Editing a minibinder against an HPt domain-containing protein

The binder covers a largely helical surface of an HPt domain-containing protein from Cyanobacteriota. This surface takes in the target's first helix, a glycine- and alanine-containing stretch further along, and a C-terminal segment rich in leucines and acidic residues. The binder has 68 residues and three helices.

Target sequence: MQSEHLQQIIEYYIEDTKDYLNRSEKDLLDLESLLKDREKMNGLGCHLKSIKGGAAMLGLGSIQSIAQCLEDVFRAIELCGSPIQADQKLKDLLMQVFYALKDLVGHLSESSGLTDEKAAQVMSEIEPVKESLIAHLNWLVKDSCPICRSEIAIASDSPEEIPSLDDLQSLIDELSLDSSST

Starting binder: QKIINFNFTRDEYVEFLKFLVRSVKKNPSASSEVLDFAKELEDEASDDEDLKELVEEFEKAIKEIKKK

This is the structural model for those sequences.
Amino acid sequence: MQSEHLQQIIEYYIEDTKDYLNRSEKDLLDLESLLKDREKMNGLGCHLKSIKGGAAMLGLGSIQSIAQCLEDVFRAIELCGSPIQADQKLKDLLMQVFYALKDLVGHLSESSGLTDEKAAQVMSEIEPVKESLIAHLNWLVKDSCPICRSEIAIASDSPEEIPSLDDLQSLIDELSLDSSST
Amino acid sequence: QKIINFNFTRDEYVEFLKFLVRSVKKNPSASSEVLDFAKELEDEASDDEDLKELVEEFEKAIKEIKKK
């Protein structure tokens, strides 16, 4: 495997991910509006899923882990049967985790790249924030959907909704059409 | 040895392929690099017939974009 191909793919990933992070940041800064807007929630979820998938395939474990945490948080919010209130503490904790993700992606652009040492430093600093975020979210939703870090996994106990056919069709449509948008 | 982590879910794999498509759409000159990388990815995923089939459809579609 030639390292120059991987390096170029990582460059495309950085560009793609920074675009998604900028869009997600705008939505997160108005958290009340975000949580009430189904289209924006879907968009944010798709952005996080995309960031996570690329990170997983490229071996970027720290980025994958934080993107997974954010995806789990928003999945839990969506699965909760009651609307939650976007209080300031939720917003502050979410933004701290989100900015840690932006920081890790920013380091990918540096000449030294994202070193294991830098990744470990960021992950160590963000771990108590992730725990606080999960605890606070659990407090917000405890009557409807109790959530804690030890009990938050991928929501595998729901009926097997397998969106893979829609995802595959979306990929096929995106790939196969000679559409005018280039 | 291996550069790419292969402890991934099917959903992660699909999202990575979507990312590669977006990259080629934004920069069509990247299609050759993406196809070369996809070939390496297919070799690494050879034990999973569903993933292999998905990569093959992906490669066909990227080649169609390249023709444009």

All structures and outcomes here are model predictions, and experiments might show different effects. Each variant makes one edit to the running best, initially the starting binder.

1. Lysine 2 to proline is a predicted improvement and is carried forward. Neither residue in this loop keeps a lasting contact with the target. Elsewhere, binder Ile4 reaches target Met1, and binder Lys25 hydrogen-bonds to the backbone of target Leu177. Proline may help indirectly by restricting the loop.

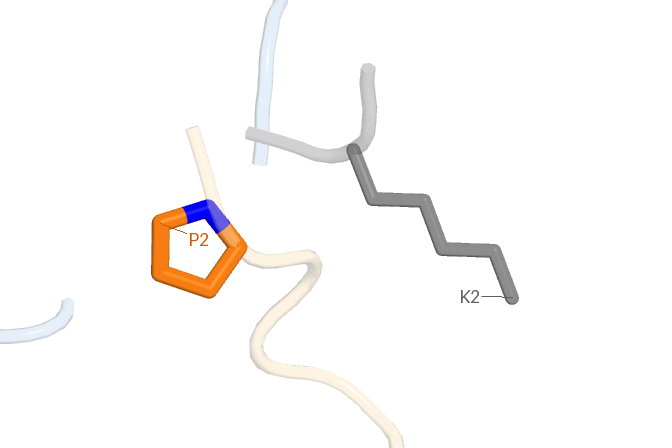
Lysine 2 to proline, with the old binder overlaid on the new pose, old side chain gray and new orange; target residues, blue in these close-ups, are too distant to appear. Here and below, any dashes link polar atoms that lie close in one sampled model; only those that persist from model to model count as bonds in the text.

2. Introduced into the running best, lysine 18 to aspartate produces a large predicted loss in binding. The helix 1 lysine hydrogen-bonds to target Ser170 and lies against Glu174. Aspartate holds neither contact, and the binder moves. A short, negative side chain probably suits this acidic segment poorly.

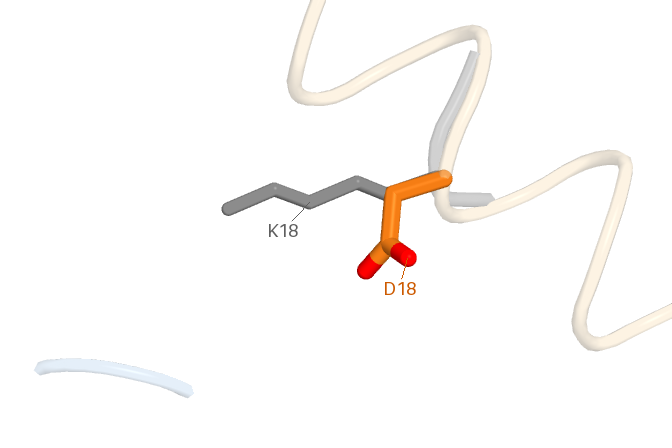
Lysine 18 to aspartate, with the old binder overlaid on the new pose and no target residue in range.

3. Valine 34 to alanine, compared with the running best, gives looser modelled binding. In helix 2, valine grazes target Ile9 and Tyr12, while alanine grazes only Ile9. The binder repositions, and its Tyr13 leaves target Met57. Valine's bulk may help seat the helices despite its light contact.

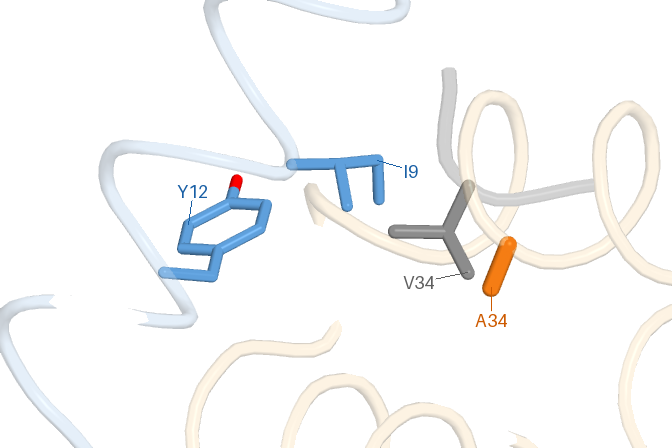
Valine 34 to alanine, beside target Ile9 and Tyr12.

4. When leucine 17 to glutamine is introduced, the predicted complex is weaker. Leucine brushes target Leu171 from helix 1, whereas glutamine finds no steady partner. A polar amide is probably a poor match for this leucine-rich surface.

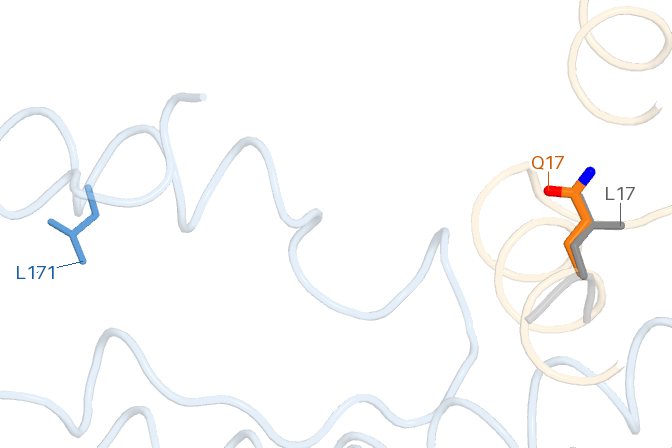
Leucine 17 to glutamine, beside target Leu171.

5. Phenylalanine 37 to methionine is predicted to rank above the running best, and is kept. The helix 2 ring lies against target Met1, Ser3, His5 and Ile9, and methionine retains only Met1 and Ile9. The binder resettles, bringing its Asn5 to target Met57, Val14 to target Leu165 and Leu17 to target Leu168. A flexible side chain may allow a better overall fit.

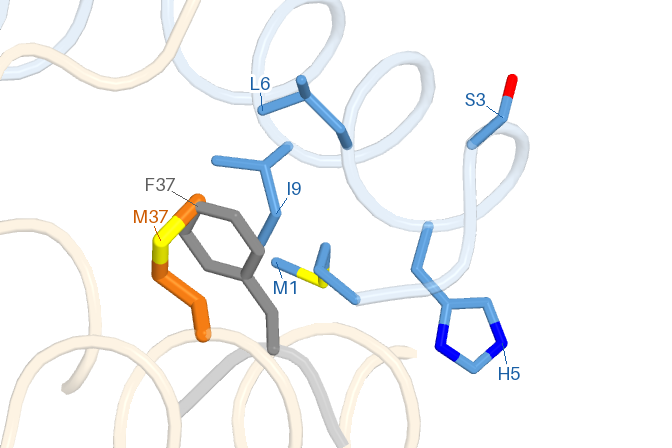
Phenylalanine 37 to methionine, among target Met1, Ser3, His5, Leu6 and Ile9.

6. By the model's reckoning, the aspartate 36 to glutamate variant is a weaker binder than the running best. Both acids reach from helix 2 to target Met1 and His5 and hydrogen-bond to the histidine, so the contacts do not explain the loss.

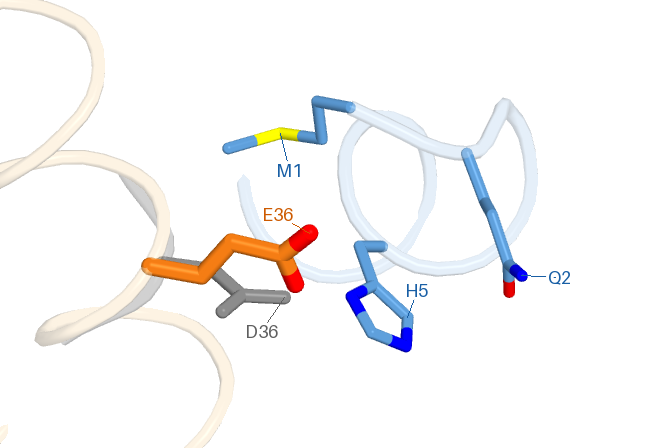
Aspartate 36 to glutamate, near target Met1, Gln2 and His5.

7. Serine 23 to glutamine is a predicted improvement and joins the running best. Serine rests against target Tyr12 from helix 1. Glutamine keeps that contact and adds a hydrogen bond to target Asp16, which also gains a salt bridge from binder Lys26. The longer amide appears to have the reach to engage this acid.

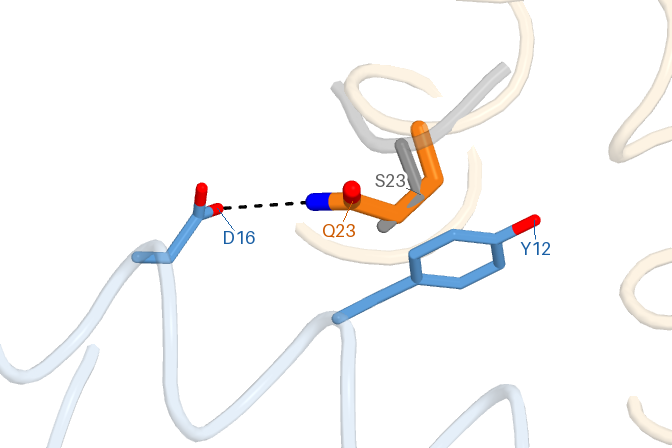
Serine 23 to glutamine, beside target Tyr12 and Asp16.

8. Glutamate 33 to leucine produces a predicted loss in binding. Leucine keeps this helix 2 position's contacts with target His5, Gln8 and Ile9 and adds Tyr12. However, binder Leu20 leaves target Ile9, and binder Val21 leaves target Ile172. The partly polar site may prefer glutamate, or the cost may lie in those other losses.

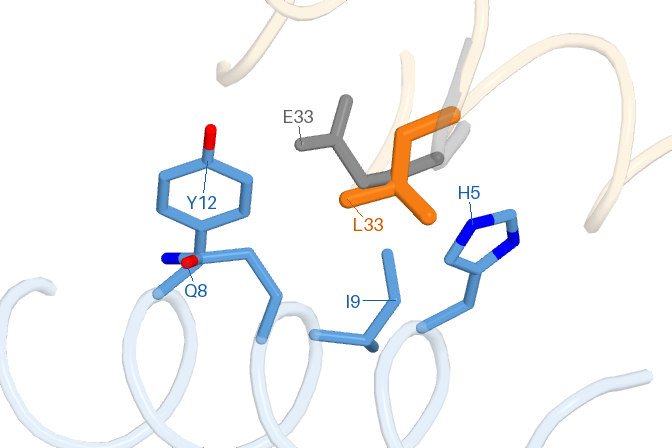
Glutamate 33 to leucine, against target His5, Gln8, Ile9 and Tyr12.

9. Phenylalanine 8 to alanine gives looser computed binding than the running best. The ring, in the loop before helix 1, sits against target Met57. Alanine touches both Ala56 and Met57, but a methyl group presumably buries much less of that nonpolar surface.

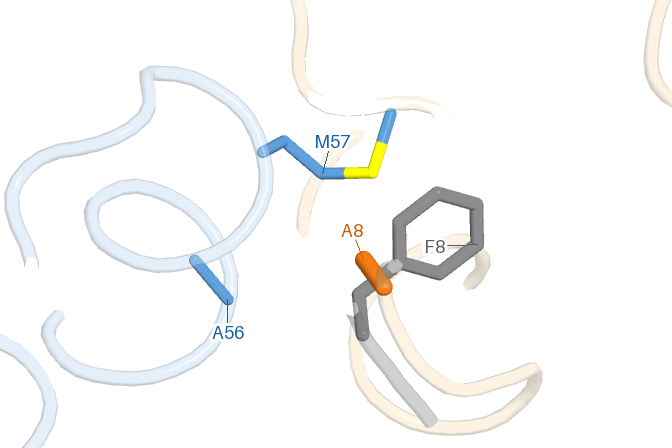
Phenylalanine 8 to alanine, beside target Ala56 and Met57.

10. When phenylalanine 16 to tryptophan is introduced, the modelled complex is much weaker. Both rings meet target Gly54, Met57 and Leu58 from helix 1, so the direct contacts offer no explanation. Binder Leu41 loses target Met57 and binder Asp36 loses its packing against target His5, hinting that the larger ring disturbs the surrounding fit.

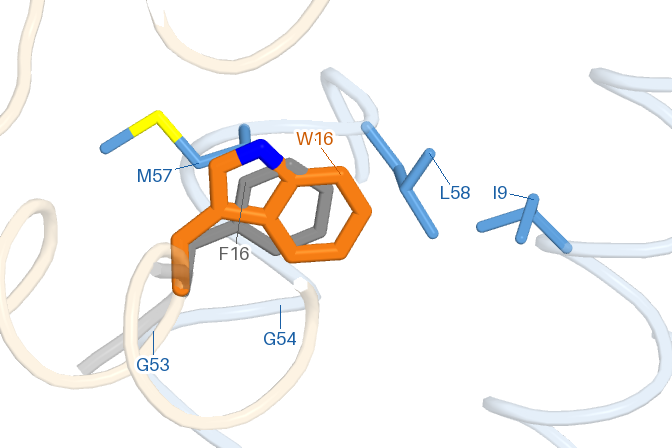
Phenylalanine 16 to tryptophan, among target Ile9, Gly53, Gly54, Met57 and Leu58.

11. Glutamate 57 to methionine falls far below the running best in predicted binding. The helix 3 glutamate hydrogen-bonds to target Gln169, though it sits near the similarly charged Asp173. Methionine removes that repulsion but merely touches Gln169, and binder Glu12 and Phe16 lose contacts around target Gly53. The hydrogen bond may matter more than the charge penalty.

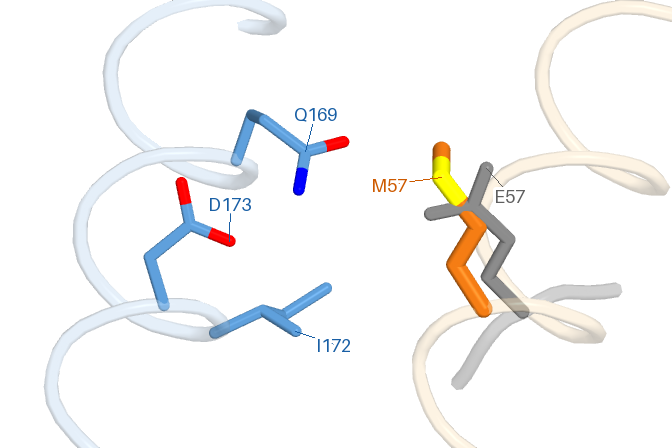
Glutamate 57 to methionine, near target Gln169, Ile172 and Asp173.

12. By the model's reckoning, the phenylalanine 16 to glutamate variant is a far weaker binder. Glutamate gives up target Gly54 and Leu58, touching Ala56 and Met57 as the binder changes position. Burying a charge here is probably costly. Taken with tryptophan, this suggests the site needs both nonpolar character and a particular size.

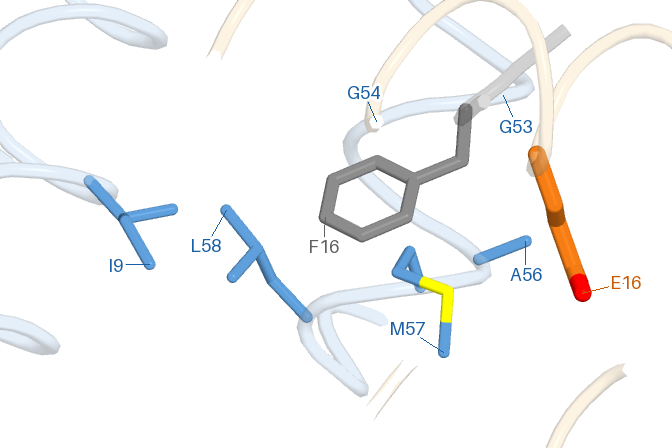
Phenylalanine 16 to glutamate, among target Gly54, Ala56, Met57 and Leu58.

13. Valine 14 to glutamate is a large predicted setback. Valine nestles against target Leu165 from helix 1, while glutamate makes no lasting contact. The binder moves, and its Leu17 loses target Leu168. An acid likely suits neither these leucines nor their acidic neighbours.

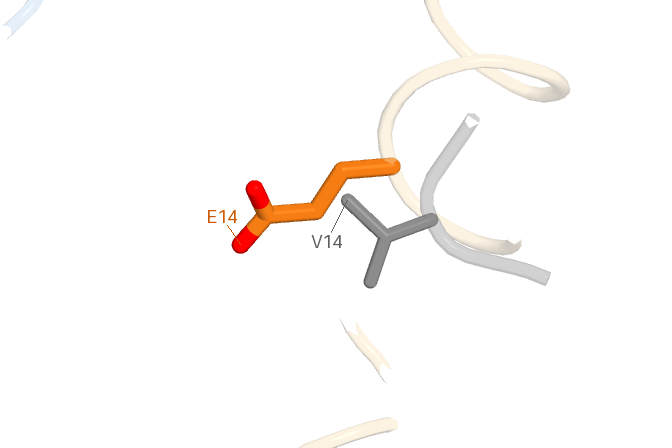
Valine 14 to glutamate, with the old binder overlaid on the new pose and no target residue in range.

14. Introduced into the running best, glutamate 12 to methionine produces a predicted loss in binding. From helix 1, glutamate lies along target Lys52, Gly53 and Ala56 and hydrogen-bonds to Gln64. Methionine instead meets Ala56 and Met57, and binder Phe8 loses target Met57. The new nonpolar contact apparently cannot replace the polar anchor.

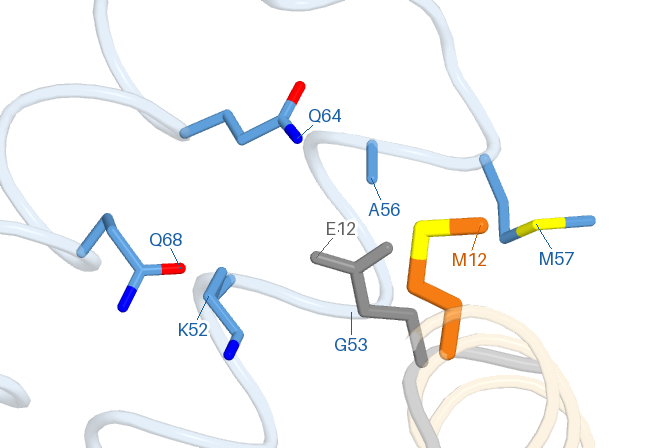
Glutamate 12 to methionine, near target Lys52, Gly53, Ala56, Met57 and Gln64.

15. Lysine 18 to tyrosine gives much looser modelled binding than the running best. Lysine now forms a salt bridge with target Asp167 and lies along Leu168 and Leu171. Tyrosine touches the same residues and hydrogen-bonds to the backbone of target Ser164 and Leu168, but the salt bridge is gone. As with aspartate, losing the positive charge is a plausible cause.

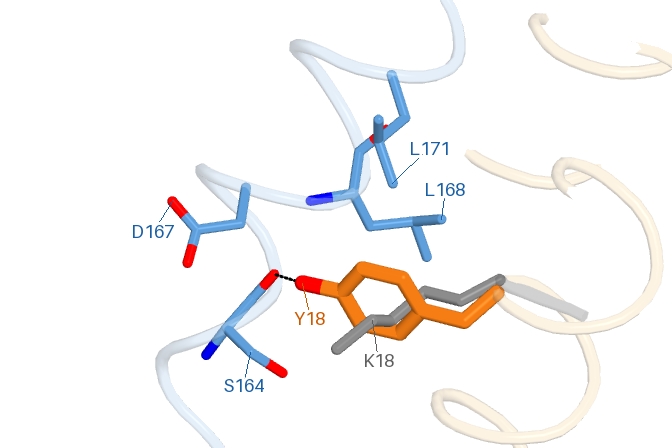
Lysine 18 to tyrosine, beside target Ser164, Asp167, Leu168 and Leu171.

16. When aspartate 11 to phenylalanine is introduced, the predicted complex is weaker. The helix 1 aspartate touches target Pro163 and sits near another acid, target Glu71. Phenylalanine removes that repulsion, keeps Pro163 and adds target Lys49 and Lys52. Yet binder Glu12 loses target Lys52 and binder Val14 loses target Leu165, so the ring may displace its neighbours.

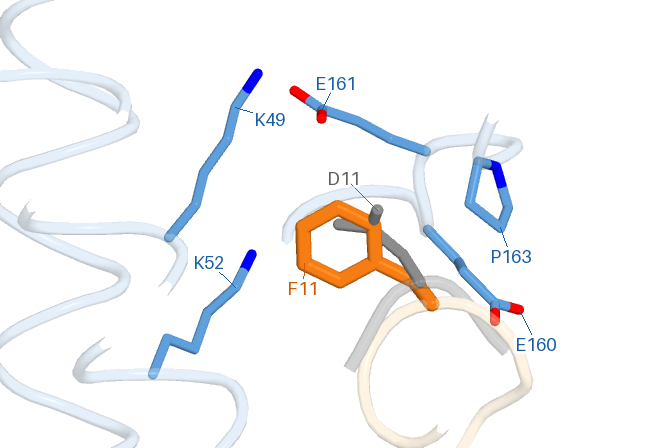
Aspartate 11 to phenylalanine, near target Lys49, Lys52 and Pro163.

17. Serine 32 to glutamate is predicted to rank about level with the running best, and is not kept. Serine only skims target His5 from helix 2. Glutamate makes fuller contact, but this apparently adds little.

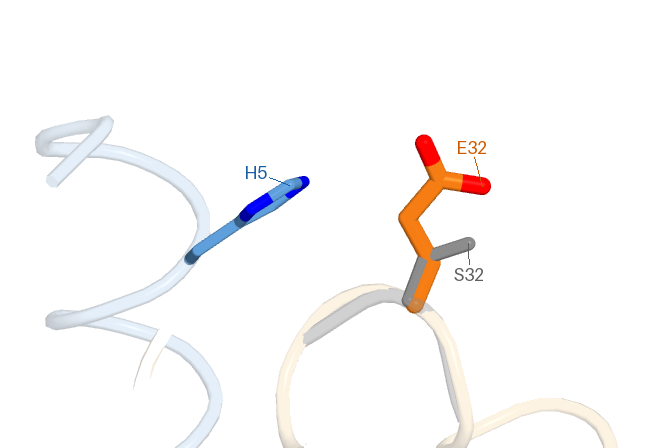
Serine 32 to glutamate, beside target His5.

The best design overall is variant 7, which combines lysine 2 to proline, phenylalanine 37 to methionine and serine 23 to glutamine. It is predicted to bind far better than the start, and its interface is modelled with confidence.

Final binder: QPIINFNFTRDEYVEFLKFLVRQVKKNPSASSEVLDMAKELEDEASDDEDLKELVEEFEKAIKEIKKK

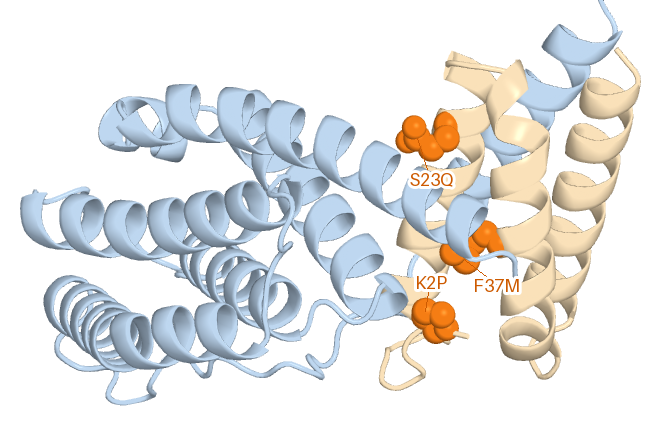
The final complex, with the target pale blue, the binder pale orange and side chains that differ from the start as orange spheres.

The predictions favor a binder whose first helix carries most of the interface. Around target Met57, they favor phenylalanine at binder positions 8 and 16, and glutamate at 12 to reach target Gln64. Along the target's C-terminal segment, they favor nonpolar Val14 and Leu17 on the binder facing the leucines, a positive Lys18 facing target Asp167, and Glu57 hydrogen-bonding to target Gln169. Against the target's first helix, the preferred binder residues are Gln23 as a hydrogen-bond donor to target Asp16, flexible Met37, modestly bulky Val34, and the acids Glu33 and Asp36. Binder Pro2 is favored without steady contact of its own.

The things to avoid, on these predictions, are acids at binder positions 14, 16 and 18, a larger ring at 16, a polar residue at 17, and trimming 8 or 34 to alanine. Swapping the acids at 11, 12, 33 or 57 for the nonpolar residues tried is also disfavored, even where it adds contacts or removes an apparent repulsion.